Researcher: Which surface of the target does this binder cover?

Modeller: The target is a bacterial heme-binding protein, and the binder is a nanobody. The covered patch joins three kinds of surface: helices carrying aromatic, small and lysine side chains, strands offering mostly greasy ones, and loops that add an arginine, an asparagine and an aspartate. All three CDR loops reach it. Every pose and every effect on binding discussed here comes from a structure prediction model; nothing has been measured at the bench.

Researcher: Here are the two sequences, each numbered sequentially from its first residue, so the nanobody numbers follow no antibody scheme.

Target: MLTITRIDRDDAHALIDAAIERSTQIGIPMCIAVADDSGYLVAFDRMDTAKPTSVSIAIDKAFTAAGARNPTSFYAKVSIPGGPAWGIDHSNDGHFTAIPGGIPVLHNDVVIGAIGISGGNSSQDDDVATYAVTHAGPLVGPPQTGGPHRAGTTSPREDEAR

Starting binder: QVQLVETGGGLVQPGGSLRLSCTASGFTGPIFYMTWYRQAPGKQRELVAVILRIGGRTNYTDSVRGRFTISRDNTKNMVYLQMNSLKPEDTAVYYCNVNVTDSWGQGTQVTVSS

In silico complex, binder last:
């Protein structure tokens, strides 16, 4: 039996509000998706005049970051030709997206969901996503219990980056 | 602005050990992965090791696998590279990096020589 902390509706809307604030500051209309810890969509906002193709791209960025437990920018770095993750963007029926702008949402080092931003260039999308996860305010989650995810140095494991 | 400071390099004999440290500051948002690169004279910078924040998963270039260990301290935003059984071919300037930053520190020189 697993106990899972995941983003709720109010958390998702707080993230969207922070993303809209940043998108407005930089003058770029965005599509903004928030997914839970398994990559299912919780909330979505399409700012007026955002590119129509950014709807599915934002959702796919949130899906990827949640499911892979890492920013989509990491996969942009390692999925180049000759890289260790070359071809990963063909997985999940093409919904795995190796384009910056998807970022996991963390609570006590646990992925509780992810945000996906699309509408500008890769740097602008990643800026908005980073701002949102930093400035959304306190997210509600289970009380910290001091379980197996203790803060501090993590030991290396040899079985990833594929 | 992102700042990366590498320390712990030096001159060491073959078979020796060094521990490199990197302090990262000036980030907005969380650090999701940290990497070590190295650059030997006249060569391109190459990936050495990576550690992911979530799950603590690591990967290494083949030439250092089993000799080098990457680790991190989440409370101090620090990453380490423990280098054992050092060889002359490990001689390089070592750099850390975090997330997708284009910023680089000055690096730390590792020299392995008799």

Modeller: In the starting pose, binder F32 in CDR1 sits against target P71, I103, P104 and L106, and its neighbour Y33 lies on F74 and K77. In CDR2, V50 and L52 touch F74, L52 also reaches N70, I54 covers R69, and R53 lies on L106 and forms a salt bridge with D109. In CDR3, V100 rests on S73.

Researcher: Imagine a variant that differs from this design only by G29S/Y33W/R53G/R57E. G29 just grazes target T134, Y33 and R53 make the contacts you describe, and R57 has no steady contact. How does its affinity compare?

Modeller: Lower than the reference, by prediction. The model no longer settles on a way to dock it, so there are no new contacts to read. Losing the R53 charge opposite D109 may contribute, but four substitutions came together and none can be blamed alone.

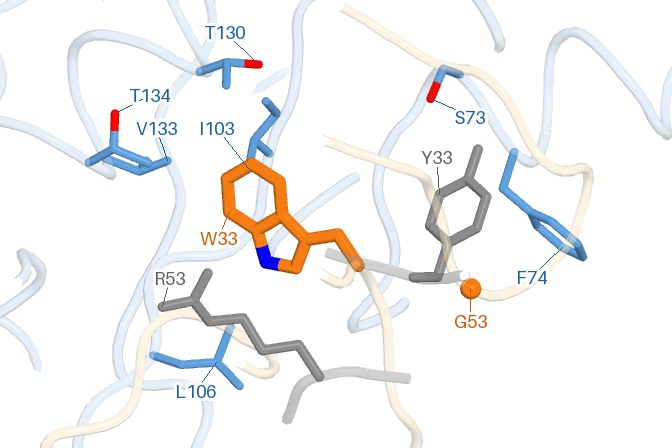
Y33W and R53G in close-up, near target F74, I103 and L106, with the old side chains gray, the new ones orange and the target's residues blue. Throughout, dashed lines are the polar contacts of just the one model drawn; a bond that most other predictions lack is treated as absent in the text.

Researcher: Is the T58R variant predicted to bind more strongly? T58 is in CDR2 and has no steady target contact.

Modeller: No, it appears to bind more weakly than the starting design, which stays the current lead. The docking becomes uncertain here too. Since T58 touches nothing steadily, the contacts don't explain the drop.

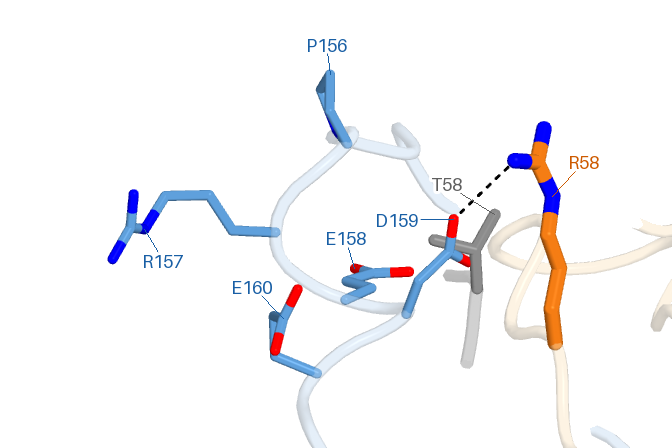
T58R in close-up, with target P156, R157, E158, D159 and E160.

Researcher: R53->S by itself, then. R53 lies along target L106 and pairs with D109. Worth trying?

Modeller: Probably not; binding is predicted to fall. No trustworthy pose comes back for S53. This variant isolates the position, and the likely reason is simple: serine is short and uncharged, so it can't replace arginine's salt bridge with the acidic D109.

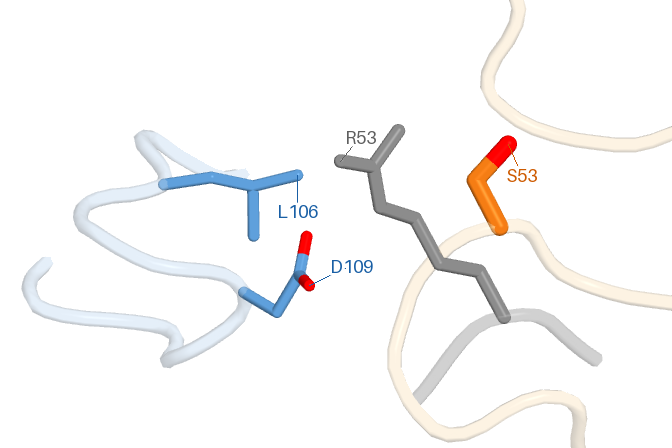
R53S in close-up, with target L106 and D109.

Researcher: Does G29S/Y33R/I54Y/G55Y represent an improvement? G29 skims T134, Y33 covers F74 and K77, I54 covers R69, and G55 has no steady contact.

Modeller: No, a predicted regression from the current lead, again with no dependable pose. One plausible factor is R33, which would put a positive charge where the target has K77. The bundle also adds two bulky tyrosines in CDR2, so the cause stays open.

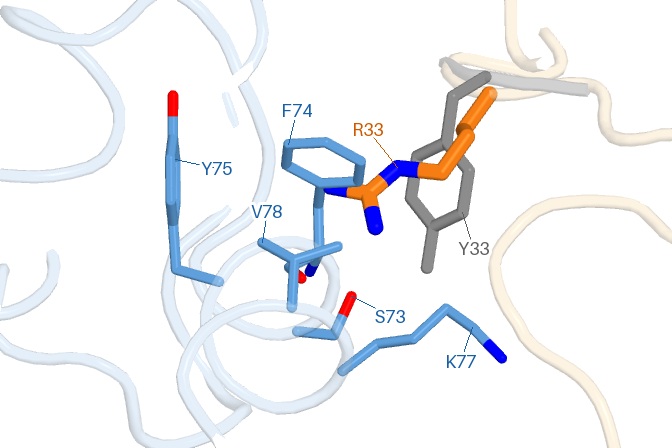
Y33R in close-up, the variant laid onto the earlier design's pose, with target S73, F74, Y75, K77 and V78.

Researcher: Briefly: F32->Y and binding? F32 sits in the greasy pocket of P71, I103, P104 and L106.

Modeller: Improves it, according to the model. Y32 keeps all four of those contacts and adds a hydrogen bond to the backbone of P104, while the pose shifts somewhat. The likely gain is that tyrosine keeps the aromatic ring and brings a hydroxyl that finds a polar partner. F32Y is carried forward, so the current lead is the starting design with Y32.

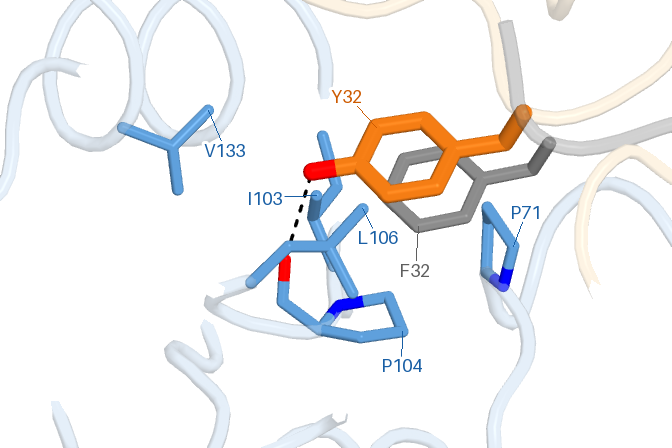
F32Y in close-up, with target P71, I103, P104 and L106.

Researcher: Should L52G/I54V/R57E/T101S be considered a gain-of-binding variant? In the current lead L52 lies on N70 and F74, I54 now only brushes R69, L106 and V111, and neither R57 nor T101, in CDR3, holds a steady contact.

Modeller: Yes, it is predicted to gain binding, and all four substitutions join the lead. E57 now hydrogen-bonds to target N70 and Y75 and lies against F74. V54 sits firmly on R69, while G52 keeps only a light touch on N70 and F74, and S101 still contacts nothing steadily. The pose shifts too: L47 and V50 reach K77, and R53 hydrogen-bonds to the backbone of D109. E57's new polar contacts are the clearest candidate for the gain, but the bundle doesn't isolate them.

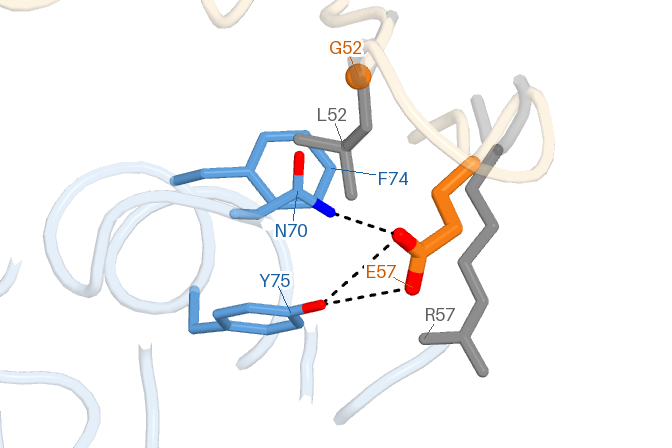
R57E and L52G in close-up, the old binder laid onto the new pose, with target N70, F74 and Y75.

Researcher: Imagine the current lead with only G52->Y. G52 lightly touches N70 and F74. How does the affinity compare?

Modeller: Much lower than the reference, by prediction, and the docking is no longer defined. A likely reason is size: a large ring replaces a residue with no side chain, at a spot close to the target.

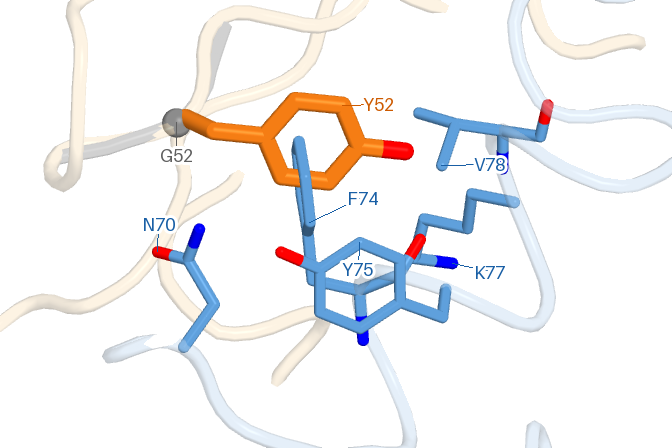
G52Y in close-up, the variant laid onto the earlier design's pose, with target N70, F74, Y75, K77 and V78.

Researcher: Is T28G/I51Y/R53Y/E57G predicted to bind more strongly? T28 grazes T134 and I51 grazes F74. R53 lies on L106 and bonds to the D109 backbone, and E57 holds N70, Y75 and F74.

Modeller: No, it appears to bind far more weakly than the current lead. The model docks this one differently: G28 still skims T134, but Y51, Y53 and G57 have no steady target contact. The variant gives up both charged CDR2 side chains and their polar partners, which probably matters, though the four changes can't be separated.

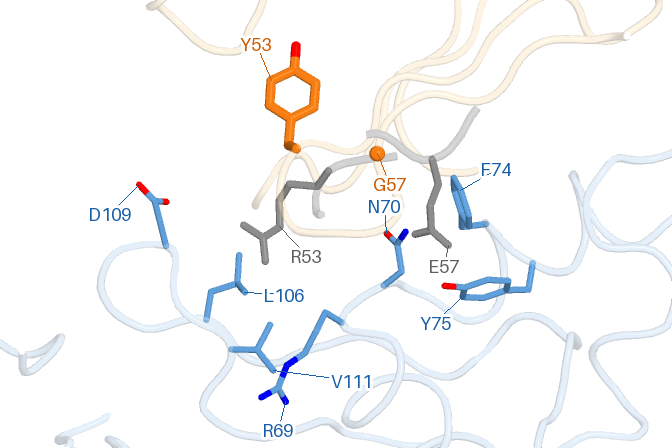
R53Y and E57G in close-up, with target N70, F74, Y75, L106 and D109.

Researcher: Thinking about Y32->F, which takes that position back to phenylalanine in the newer lead. Y32 has its four greasy neighbours plus the hydrogen bond to the P104 backbone. Worth it?

Modeller: Probably not; binding is predicted to fall. F32 keeps P71, I103, P104 and L106 but loses the hydrogen bond. The pose shifts, and E57 drops its bond to Y75. So the hydroxyl appears to matter in this background as well as in the original one.

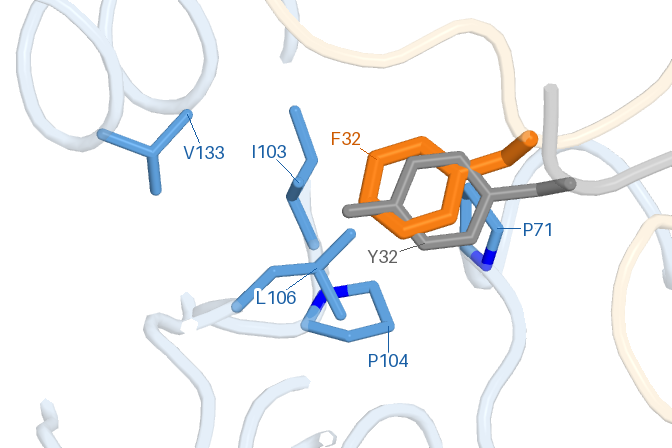
Y32F in close-up, with target P71, I103, P104 and L106.

Researcher: Does P30->I represent an improvement? P30 is in CDR1 and rests on L106.

Modeller: Yes, a predicted improvement, and I30 is carried forward. It still rests on L106, and after a pose shift V54 also reaches L106 and V111. There is a price: L47 and V50 let go of K77, and R53 loses its bond to the D109 backbone. My inference is that a greasy, flexible isoleucine suits leucine at least as well as proline does, and that the fuller contacts of V54 help.

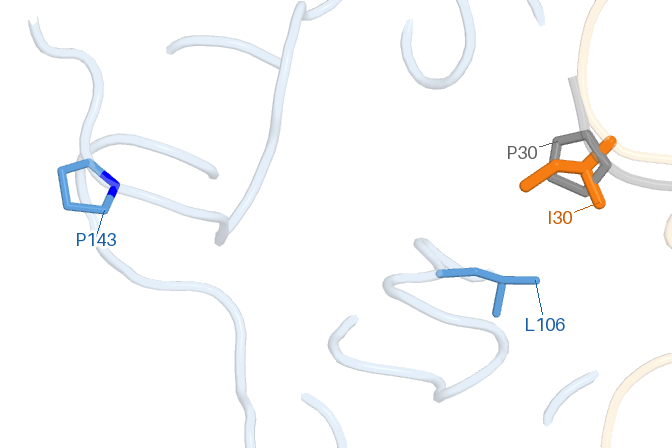
P30I in close-up, with target L106 and P143.

Researcher: Briefly: N99->Y and binding? N99 is in CDR3 and only skims K77.

Modeller: Impairs it badly, in the model's view. Oddly, Y99 gains contacts: it lies on I103 and hydrogen-bonds to D126 and T130. The listed contacts therefore don't explain the loss. They do warn that more contacts at one residue need not mean a better predicted complex.

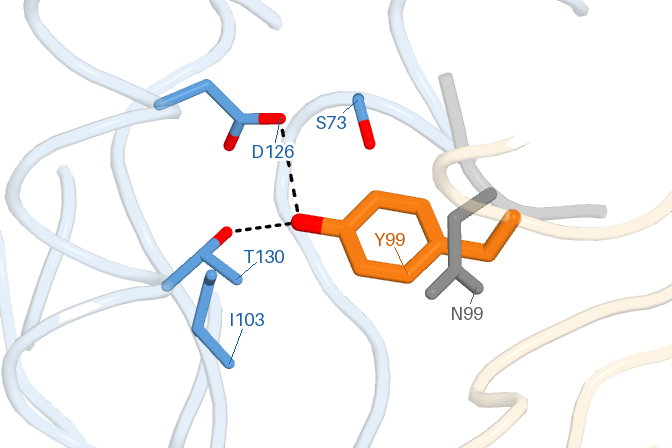
N99Y in close-up, with target S73, I103, D126 and T130.

Researcher: Should N99->G, at the same position, be considered a gain-of-binding variant?

Modeller: No, binding is predicted to be about neutral, so N99 stays in the lead. G99 skims K77 just as N99 does. The asparagine side chain seems to contribute little, which fits so slight a contact.

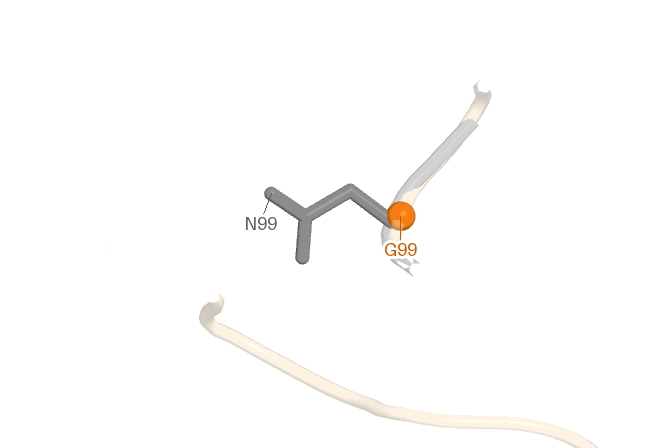
N99G in close-up, with no target residue close enough to be drawn.

Researcher: Imagine the current lead with only Y32->V. Y32 still has P71, I103, P104, L106 and the P104 backbone bond. How does the affinity compare?

Modeller: Much lower than the reference, as modelled, and without a reliable pose. Valine is greasy, but it is smaller, has no ring and can't make a side-chain hydrogen bond.

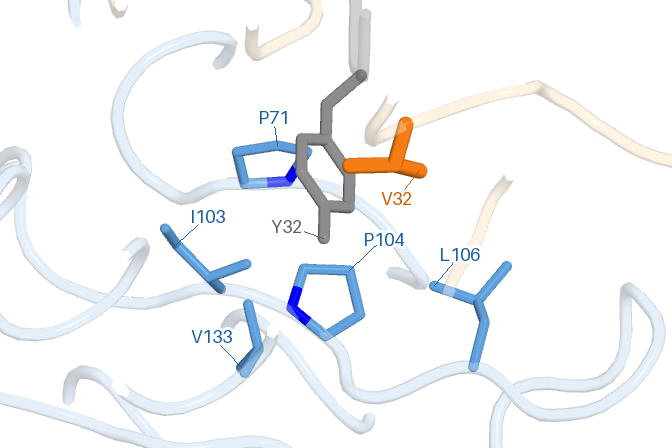
Y32V in close-up, with target P71, I103, P104 and L106.

Researcher: Is Y32->N predicted to bind more strongly, since asparagine is at least polar?

Modeller: No, it appears to bind far more weakly than the current lead, and the pose is lost again. Polarity alone doesn't seem to be enough: asparagine is small and poorly matched to such greasy neighbours.

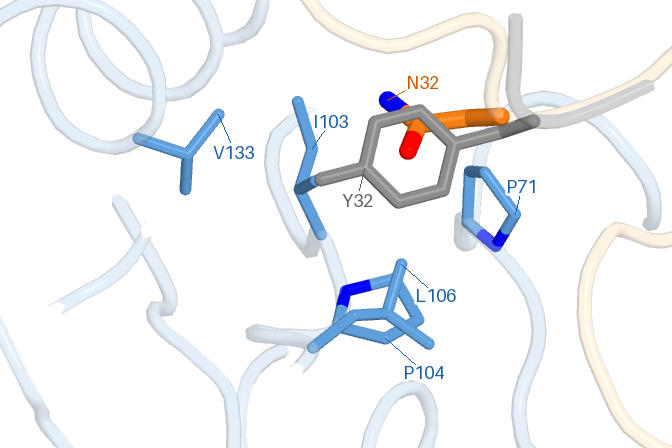
Y32N in close-up, with target P71, I103, P104 and L106.

Researcher: Y32->M, then, which is both long and greasy. Worth it?

Modeller: Probably not; a large drop in binding is predicted, with no settled docking. Methionine brings greasy bulk but neither the ring nor the hydroxyl, so bulk by itself seems insufficient here.

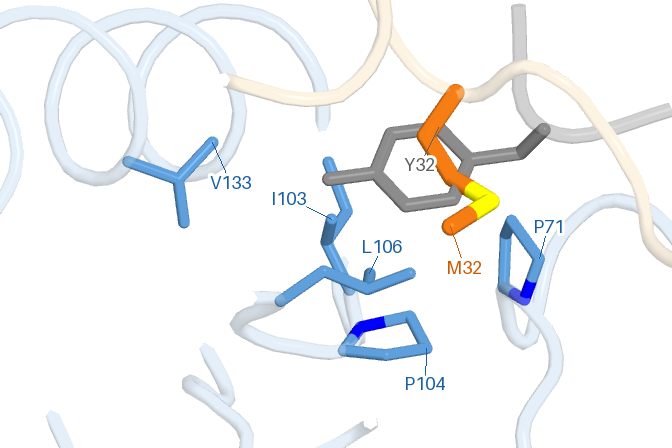
Y32M in close-up, with target P71, I103, P104 and L106.

Researcher: Does Y32R/Y33V/E57Q/N59R represent an improvement? Y32 is as before. Y33 now covers P71, S73, F74 and K77 and hydrogen-bonds to S73. E57 bonds to N70 and Y75 and lies on F74 and Y75, while N59, also in CDR2, sits on V78 and P84.

Modeller: No, a large predicted regression, and the model can't place the variant. It removes both CDR1 tyrosines from a mainly greasy and aromatic area, a likely part of the trouble, but the shares of the four changes are unknown.

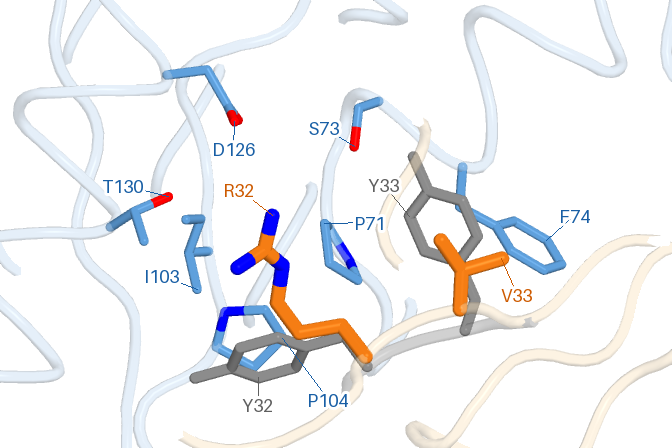
Y32R and Y33V in close-up, the variant laid onto the earlier design's pose, with target P71, S73, F74, I103 and P104.

Researcher: Briefly: G52Y/R53K/E57Y/V100R and binding? G52 skims N70 and F74, R53 has its salt bridge with D109, E57 is as before, and V100 skims S73 and D126.

Modeller: Impairs it severely, by prediction, and no pose can be trusted. G52Y alone already did comparable harm, so it may account for much of this. Whether lysine could stand in for R53, or arginine for V100, can't be read from this variant.

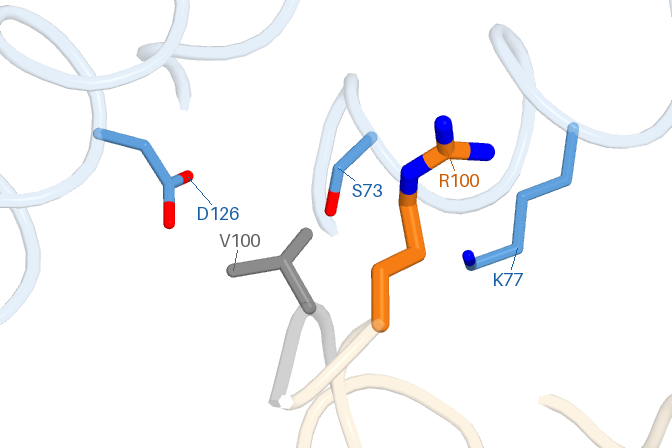
V100R in close-up, the variant laid onto the earlier design's pose, with target S73, K77 and D126.

Researcher: Should Y33->R alone be considered a gain-of-binding variant? Y33 has the contacts with P71, S73, F74 and K77.

Modeller: No, it is predicted to lose a great deal of binding, and the docking falls apart. Arginine gives up the aromatic ring and brings a positive charge close to K77, which is probably unfavourable.

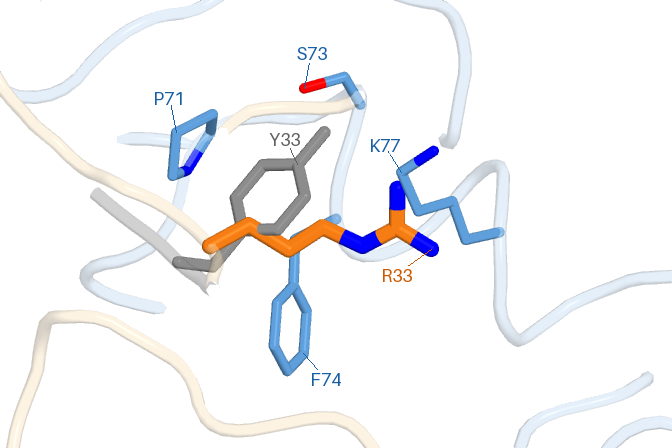
Y33R in close-up, the variant laid onto the earlier design's pose, with target P71, S73, F74 and K77.

Researcher: So which design ends up as the best?

Modeller: The lead that P30I produced. It carries P30I, F32Y, L52G, I54V, R57E and T101S, and its predicted binding is far better than the starting design's. Confidence in its interface is only moderate.

Final binder: QVQLVETGGGLVQPGGSLRLSCTASGFTGIIYYMTWYRQAPGKQRELVAVIGRVGGETNYTDSVRGRFTISRDNTKNMVYLQMNSLKPEDTAVYYCNVNVSDSWGQGTQVTVSS

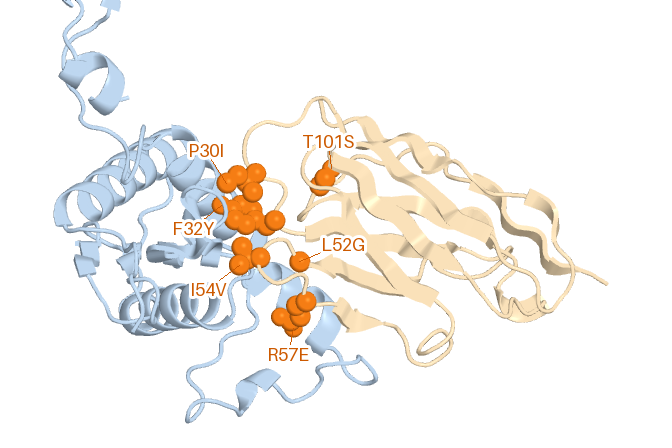
The whole final complex, with the target pale blue, the binder pale orange and the side chains that differ from the start shown as orange spheres.

Researcher: What does this target want from a binder?

Modeller: The predictions favor a pair of tyrosines in CDR1. Position 32 wants an aromatic ring with a hydroxyl: the ring sits among P71, I103, P104 and L106, and the hydroxyl adds the bond to the P104 backbone. Phenylalanine is the milder loss there; valine, asparagine and methionine are much worse. Y33 covers P71, S73, F74 and K77, and arginine is a poor swap. Tryptophan and valine appeared only in losing bundles. Beside them, a greasy residue at 30 suits L106, with isoleucine ahead of proline.

Researcher: And the other two loops?

Modeller: In CDR2, keep R53 facing the acidic D109, since serine alone is predicted to weaken binding. E57 looks useful for its bonds to N70 and Y75 and V54 for covering R69, L106 and V111, but both arrived in a bundle, so their separate value is unproven. E57 also appeared in an earlier losing bundle. Keep 52 small: glycine sits in the lead, and tyrosine is strongly disfavored. Leave T58 alone, as arginine there is predicted to hurt for reasons the contacts don't show. In CDR3, position 99 accepts asparagine or glycine but not tyrosine. Above all, avoid bulk where the binder only skims the target, and avoid positive charge beside K77.